Sequence changes in a minibinder designed against bacterial dihydrofolate reductase

Target sequence: MKVSLIAAVAKNQVIGKEGTLPWHLPDDLKRFKRITMGHPIIMGRKTFESLGRALPGRLNIIISRTPEFHAPEGTVVARSLDEALKAAADAEEVFVIGGAQIYDLALSRADRLYLTMIDQEIAGDAFFPEWSFSEFREIFREEHTHPVPYTFLIYQRAV

Starting binder sequence: MFKKELKAFLEIFKYFKENGVSKEILEKEYSRALIDYVFFSDGDEEDKKINKKITKIYEEMQQ

All structures and binding effects described here were inferred by computation, and none was observed experimentally.

The first trial introduced F39L, and the predicted verdict was a greatly improved binder. Phe39, in the binder's second helix, had lain against the target's Leu29, Phe32, Lys33, Leu55 and Arg58. Leu39 kept only the hydrophobic partners, Leu29, Phe32 and Leu55. Elsewhere, binder Ser31 gained a hydrogen bond to the backbone of target Leu21, and binder Leu34 and Phe40 made additional contacts, although binder Arg32 lost a hydrogen bond. The smaller side chain may have let the helix seat more closely. This variant became the parent sequence.

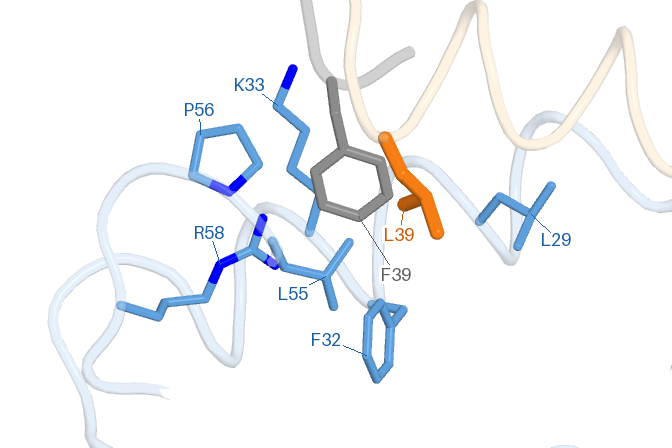
F39L near target Leu29, Phe32 and Leu55, with the old side chain in gray, the new one in orange and target residues in blue. Only one of the repeated predictions is pictured each time, with dashes for its possible hydrogen bonds; the description keeps to bonds found in a majority of the models.

Binding was next evaluated for E5N, S31L and V38L, which together were predicted to hurt it severely. Asn5 leaned on target Arg53, but Leu31 could not replace the hydrogen bonds from Ser31 to target Thr20 and Leu21. Val38 had rested on target Leu29 and Lys30, with its backbone hydrogen-bonded to Lys33, whereas Leu38 met only Pro26 and Lys30. Binder residues 27, 30 and 34 also left target His24, suggesting a displaced helix. The changes were discarded.

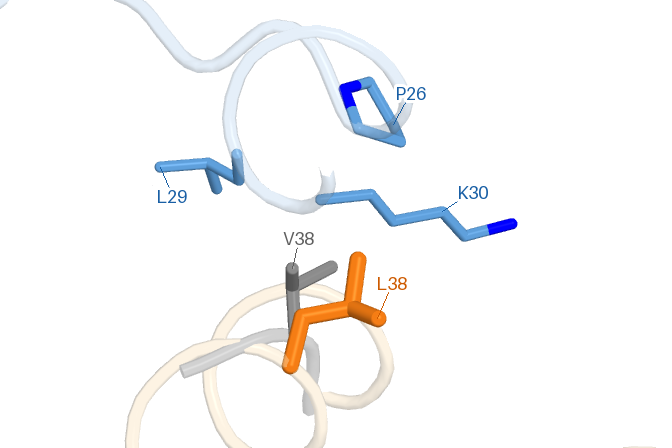
V38L beside target Pro26, Leu29 and Lys30.

The K52Q variant was predicted to associate with the target about as readily as the parent sequence. Position 52, in the binder's third helix, made no lasting target contact as lysine or glutamine, which probably explained why losing the charge mattered little. Lys52 was retained.

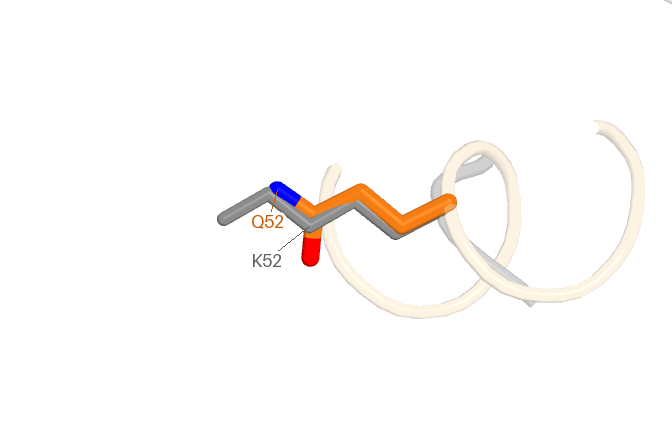
K52Q, with no target residue near enough to be drawn.

When V38Q was made, predicted recognition of the target deteriorated sharply. The variant could not be placed reliably on the target, so its contacts were unknown. A longer, polar side chain was plausibly ill suited to the space that valine filled against target Leu29 and the nonpolar stem of Lys30. Val38 was kept.

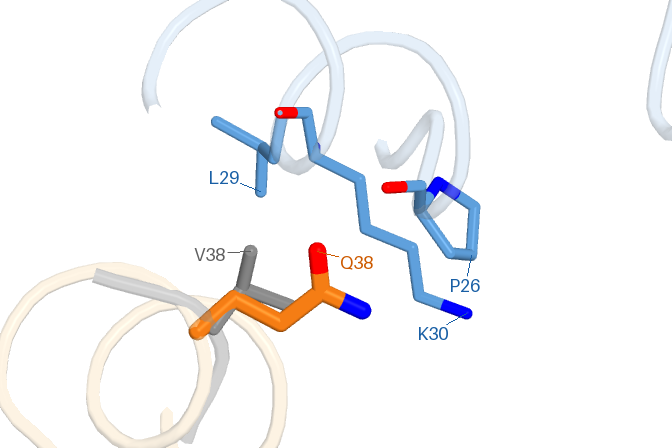
V38Q near target Pro26, Leu29 and Lys30.

With S31M, V38R and F40Y, predicted binding fell far below that of the parent sequence, and no dependable complex emerged. In the parent sequence, Phe40 covered target Leu51, Arg53, Leu55 and Pro56. Methionine removed the Ser31 hydroxyl, and arginine put a long, positive side chain where valine had met target Lys30. The latter echoed V38Q, but the effects could not be separated, and the set was dropped.

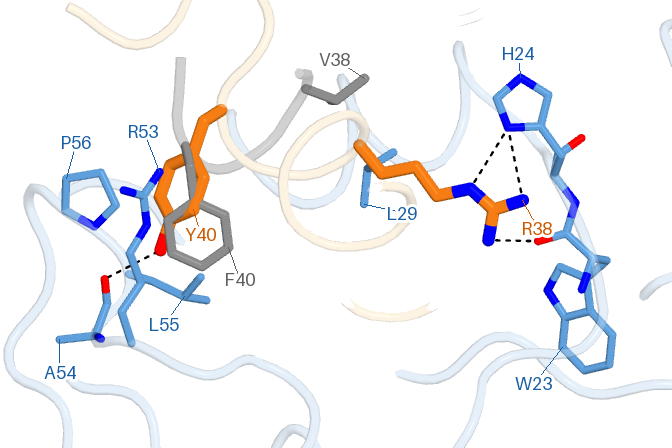
F40Y and V38R with target residues including Leu29, Arg53, Leu55 and Pro56.

For R32K, V38F and L39F, the prediction in short was much worse binding. Binder position 32 stayed clear of the target. Phe38 added target Pro26 to the partners of valine, and Phe39 added target Leu51 to those of leucine. The contacts thus did not explain the loss, though adjacent aromatic rings may have been too bulky for a good fit. The parent sequence stood.

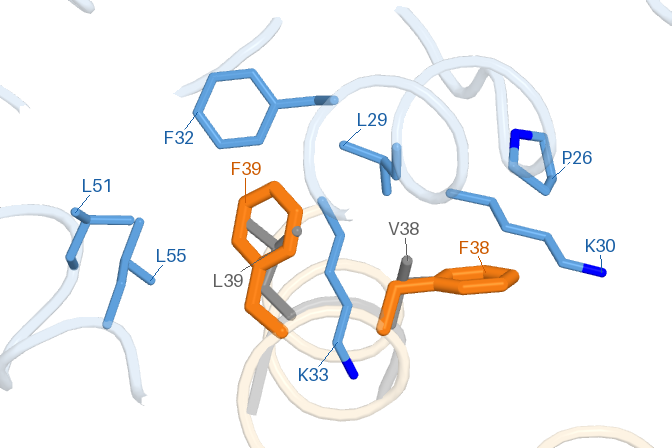
L39F and V38F with target residues including Pro26, Leu29, Phe32 and Leu51.

The trial of S31A with F40N returned a binder predicted to be roughly equivalent. Ala31 gave up the hydrogen bonds of serine and only grazed target Thr20, Leu21 and His24, while Asn40 kept Arg53 alone from the patch covered by phenylalanine. Binder Ile35 took over from Leu39 against target Leu29, and the backbone of binder Ser41 bonded to target Lys33. Neither the hydroxyl nor the ring appeared essential, perhaps because of these adjustments. The pair was not adopted.

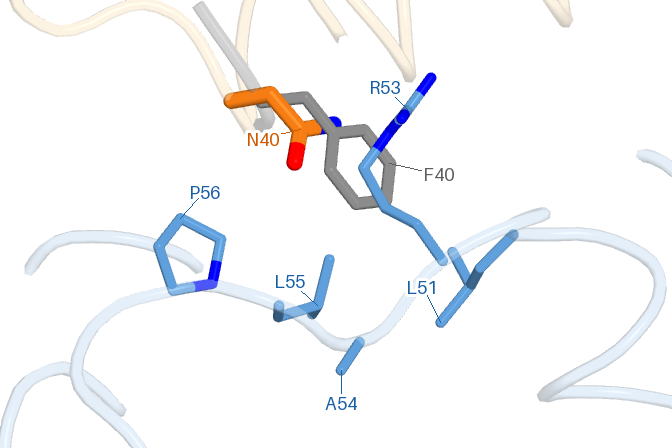
F40N beside target Leu51, Arg53, Leu55 and Pro56.

Evaluation of E27L indicated that it hurt predicted binding. Glu27, in the second helix, had hydrogen-bonded to target His24, which leucine merely brushed. Binder Ser31, a turn along the helix, also lost its bonds to target Thr20 and Leu21. A polar partner for the histidine probably helped hold this end of the helix against the target loop, and Glu27 was retained.

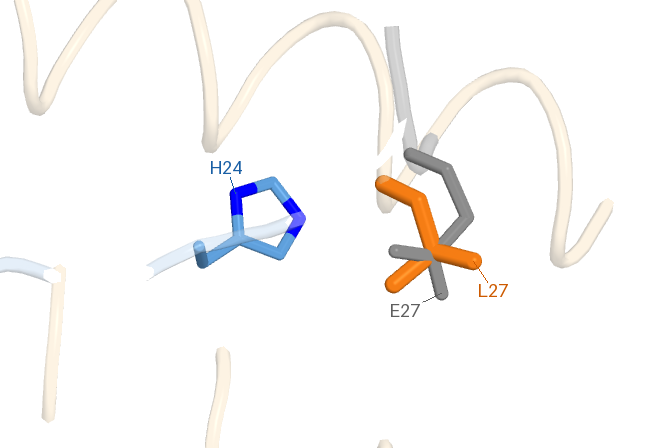
E27L next to target His24.

The L39Y variant was expected to associate far less readily than the parent sequence. Tyr39 left target Leu29, kept Phe32 and Leu55, and reached Lys33, Pro56 and Arg58, hydrogen-bonding to the last. The contacts that binder Ser31, Leu34 and Phe40 had gained with F39L were lost again. This return toward the starting arrangement suggested that an aromatic ring here compromised the seating of the helix, at a cost the new hydrogen bond did not repay. Leu39 stayed.

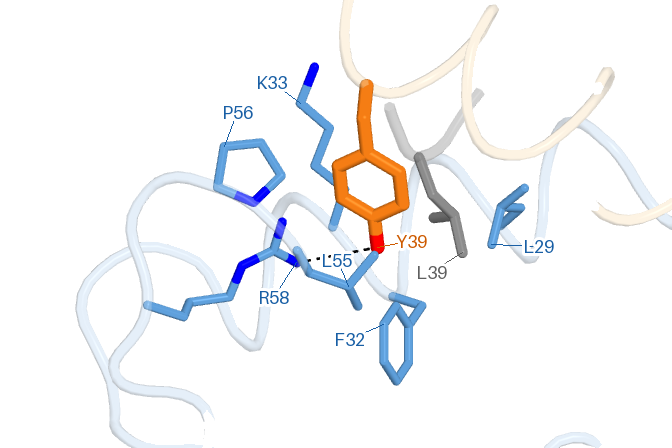
L39Y among target Leu29, Phe32, Lys33, Leu55, Pro56 and Arg58.

Once F2Y, S31L and V38W were made, modelled recognition of the target declined steeply, leaving no trustworthy binding arrangement. Binder Phe2 had held no persistent contact, whereas Ser31 and Val38 both faced the target. Tryptophan may have overfilled the site beside target Leu29 and Lys30, although leucine at position 31 could also have contributed. None of the changes was kept.

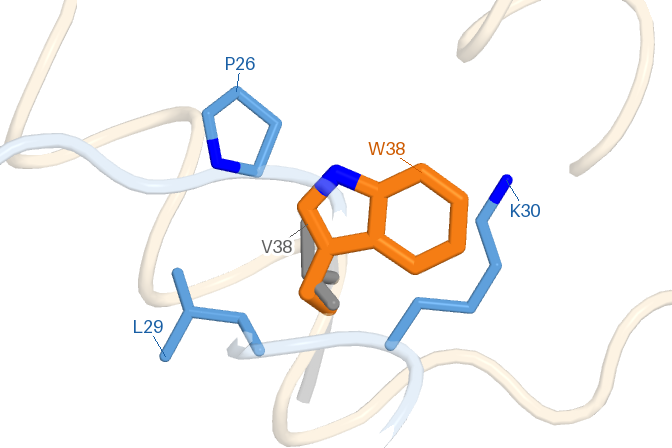
V38W near target Pro26, Leu29 and Lys30.

With D36L, predicted binding improved over the parent sequence. Asp36, in the second helix, had formed a salt bridge with target Arg53, whereas Leu36 had no stable target contact. The backbone of binder Ser41 gained a hydrogen bond to target Lys33, but that bond had appeared in earlier variants without a net benefit. Leucine's greater preference for helices was a possible explanation, and the salt bridge seemed dispensable. D36L was carried forward.

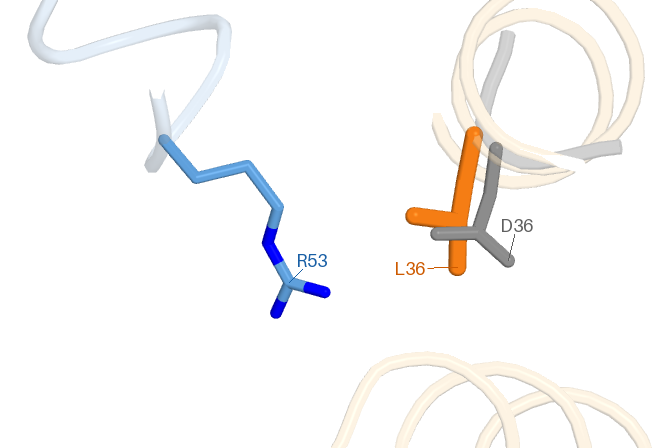
D36L near target Arg53.

In brief, Y30I with L39A likely made binding much worse, according to the prediction. The binder's position on the target became uncertain. Isoleucine removed the ring that had rested on target His24, and alanine was presumably too short to fill the hydrophobic site at target Leu29, Phe32 and Leu55. Either loss could have been responsible, and both changes were set aside.

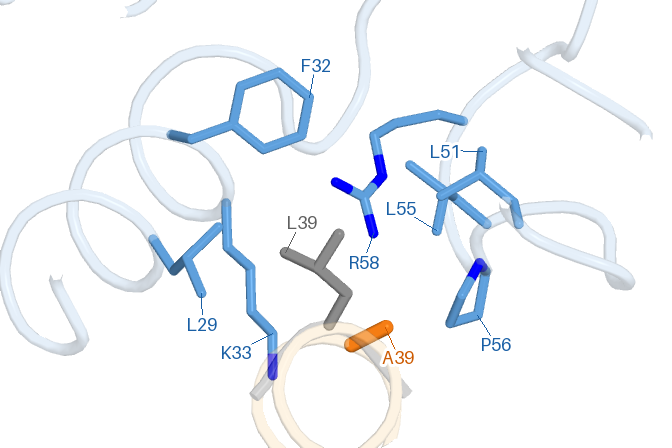
L39A with target residues including Leu29, Phe32 and Leu55.

For L34I, V38F and L39F, the computed verdict was a severely impaired binder, with no well-defined complex. Leu34 had spanned target His24, Pro26 and Leu29, and the branching of isoleucine close to the backbone may have altered that fit. The paired phenylalanines had already accompanied a large loss, however, so the isoleucine could not be judged separately. The parent sequence was unchanged.

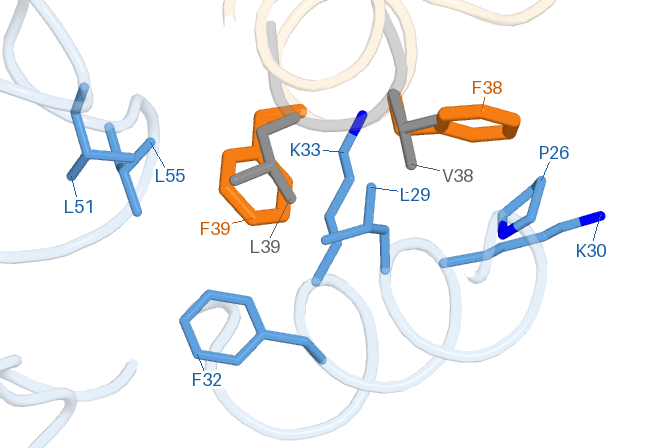
L39F and V38F near target Pro26, Leu29, Lys30, Phe32 and Leu55.

Binding was then evaluated for F2I and K3R, which together were predicted to help it. Both lay at the start of the first helix, where position 2 only skimmed target Arg53 and position 3 had no lasting contact, before or after. Binder Phe40 picked up a contact with target Leu51. Any benefit was probably indirect and could not be assigned to either change. Both entered the parent sequence.

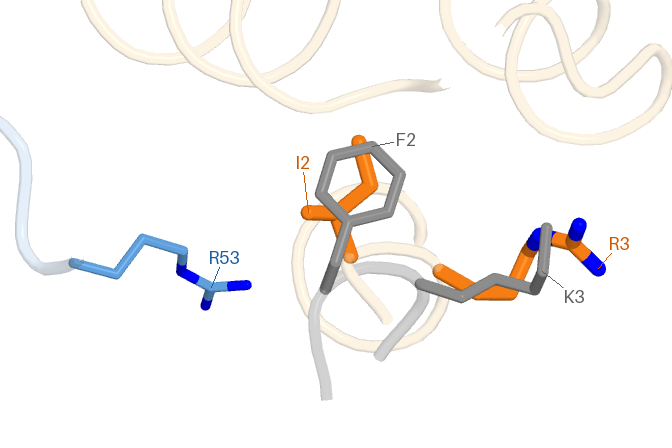
F2I and K3R in the vicinity of target Arg53.

The F40Y variant associated, in the prediction, about as readily as the parent sequence. Tyr40 kept the ring against target Arg53, Leu55 and Pro56, lost Leu51 and formed a hydrogen bond to the Arg53 backbone. The polar gain may have offset the hydrophobic loss, consistent with the tolerance of this position for asparagine. Phe40 remained.

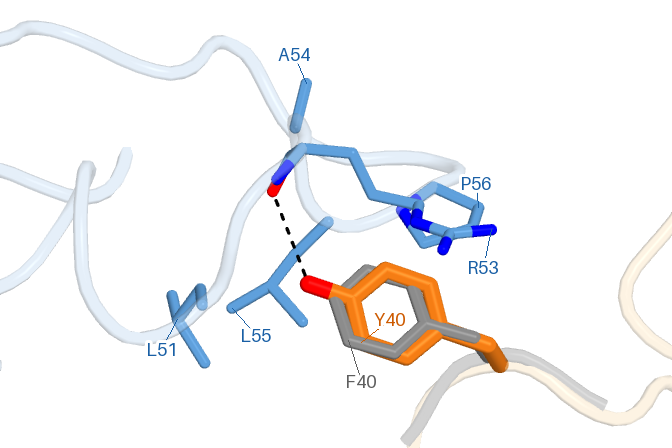
F40Y beside target Leu51, Arg53, Leu55 and Pro56.

On introduction of R32Q, V38L and L39M, predicted recognition deteriorated greatly, and no binding mode could be assigned with confidence. Binder Arg32 had only a glancing contact with target Thr20, making the other changes the likelier causes. Although both preserved hydrophobicity, they lengthened side chains around target Leu29, where shape seemed to matter as well. The set was not retained.

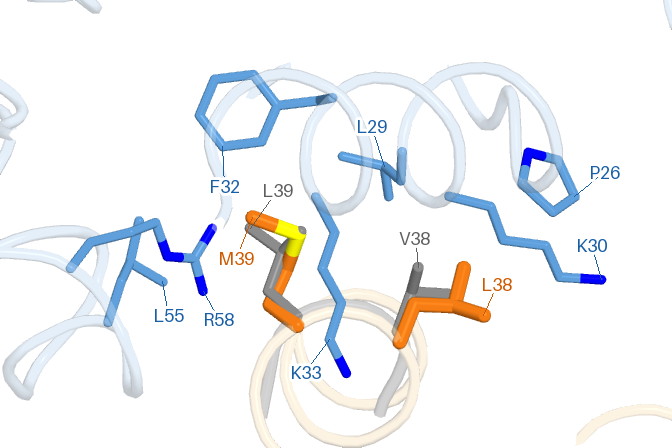
L39M and V38L with target residues including Leu29, Lys30, Phe32 and Leu55.

With M1S, E24D and I25E, modelled binding rose above that of the parent sequence. Binder Glu24 had sat close to the like-charged target Glu18, whereas the shorter Asp24 lightly touched target Lys17 instead. Position 1 remained marginal to target Arg53, and position 25 stayed out of contact. Reduced repulsion was a plausible cause, although no variant isolated it. All three changes were carried forward.

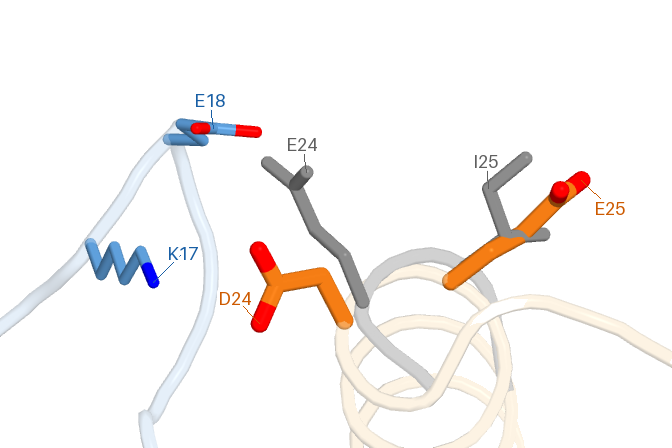
E24D and I25E near target Lys17 and Glu18.

The short account of R32A, L39Y and F40Y was much weaker predicted binding. Ala32 lost a faint contact with target Thr20, Tyr40 again bonded to the backbone of target Arg53, and Tyr39 added target Leu51 to the partners of leucine. Farther along the helix, binder Lys28 lost its salt bridge with target Glu18, and binder Ser31 lost its hydrogen bonds. Given the earlier results for L39Y and F40Y alone, Tyr39 was the probable cause. The changes were discarded.

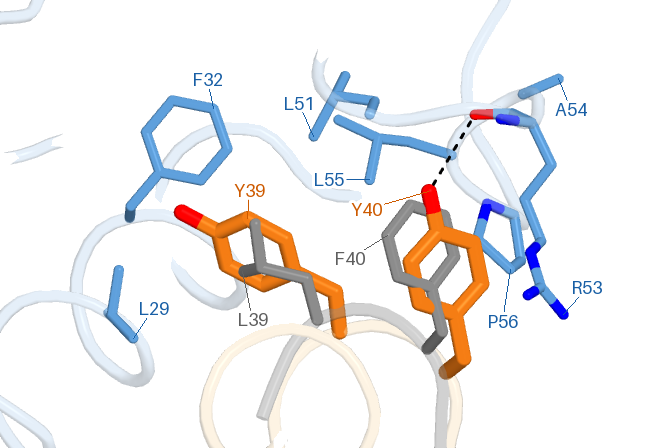
L39Y and F40Y with target residues including Leu29, Phe32, Leu51 and Arg53.

The best design overall carried M1S, F2I, K3R, E24D, I25E, D36L and F39L. It had a confidently modelled interface and was predicted to bind far better than the starting design.

Final binder sequence: SIRKELKAFLEIFKYFKENGVSKDELEKEYSRALILYVLFSDGDEEDKKINKKITKIYEEMQQ

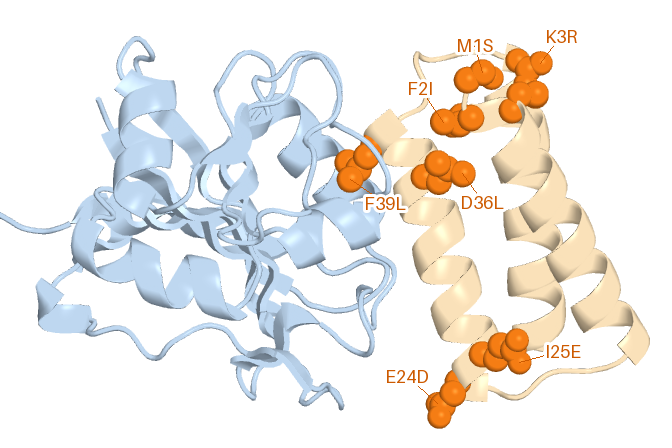
The final complex, with the target in pale blue, the binder in pale orange and side chains that differ from the start as orange spheres.

Overall, the predictions favored a binder whose second helix presented compact aliphatic side chains to the target's hydrophobic surface. Leu39 suited target Leu29, Phe32 and Leu55, and Val38 suited target Leu29 and Lys30, with binder Leu34 and Ile35 also converging on Leu29. Aromatic residues at position 39 were disfavored even when they made more contacts. Every variant that replaced Val38 fared much worse, although only glutamine was tried alone.

Around this core, the predictions favored a hydrogen-bonding partner for target His24 at binder position 27, accompanied in the final model by Tyr30 and Tyr58. Binder Lys28 and Glu5 formed salt bridges with target Glu18 and Arg53, respectively. Serine or alanine was acceptable at position 31, while larger residues appeared there only in poorly performing combinations. Position 40 tolerated phenylalanine, tyrosine or asparagine, and position 36 did better with leucine than with a salt-bridging aspartate. The features to avoid were extra bulk at positions 38 and 39, loss of the polar group at position 27 and, more tentatively, a negative charge reaching toward target Glu18.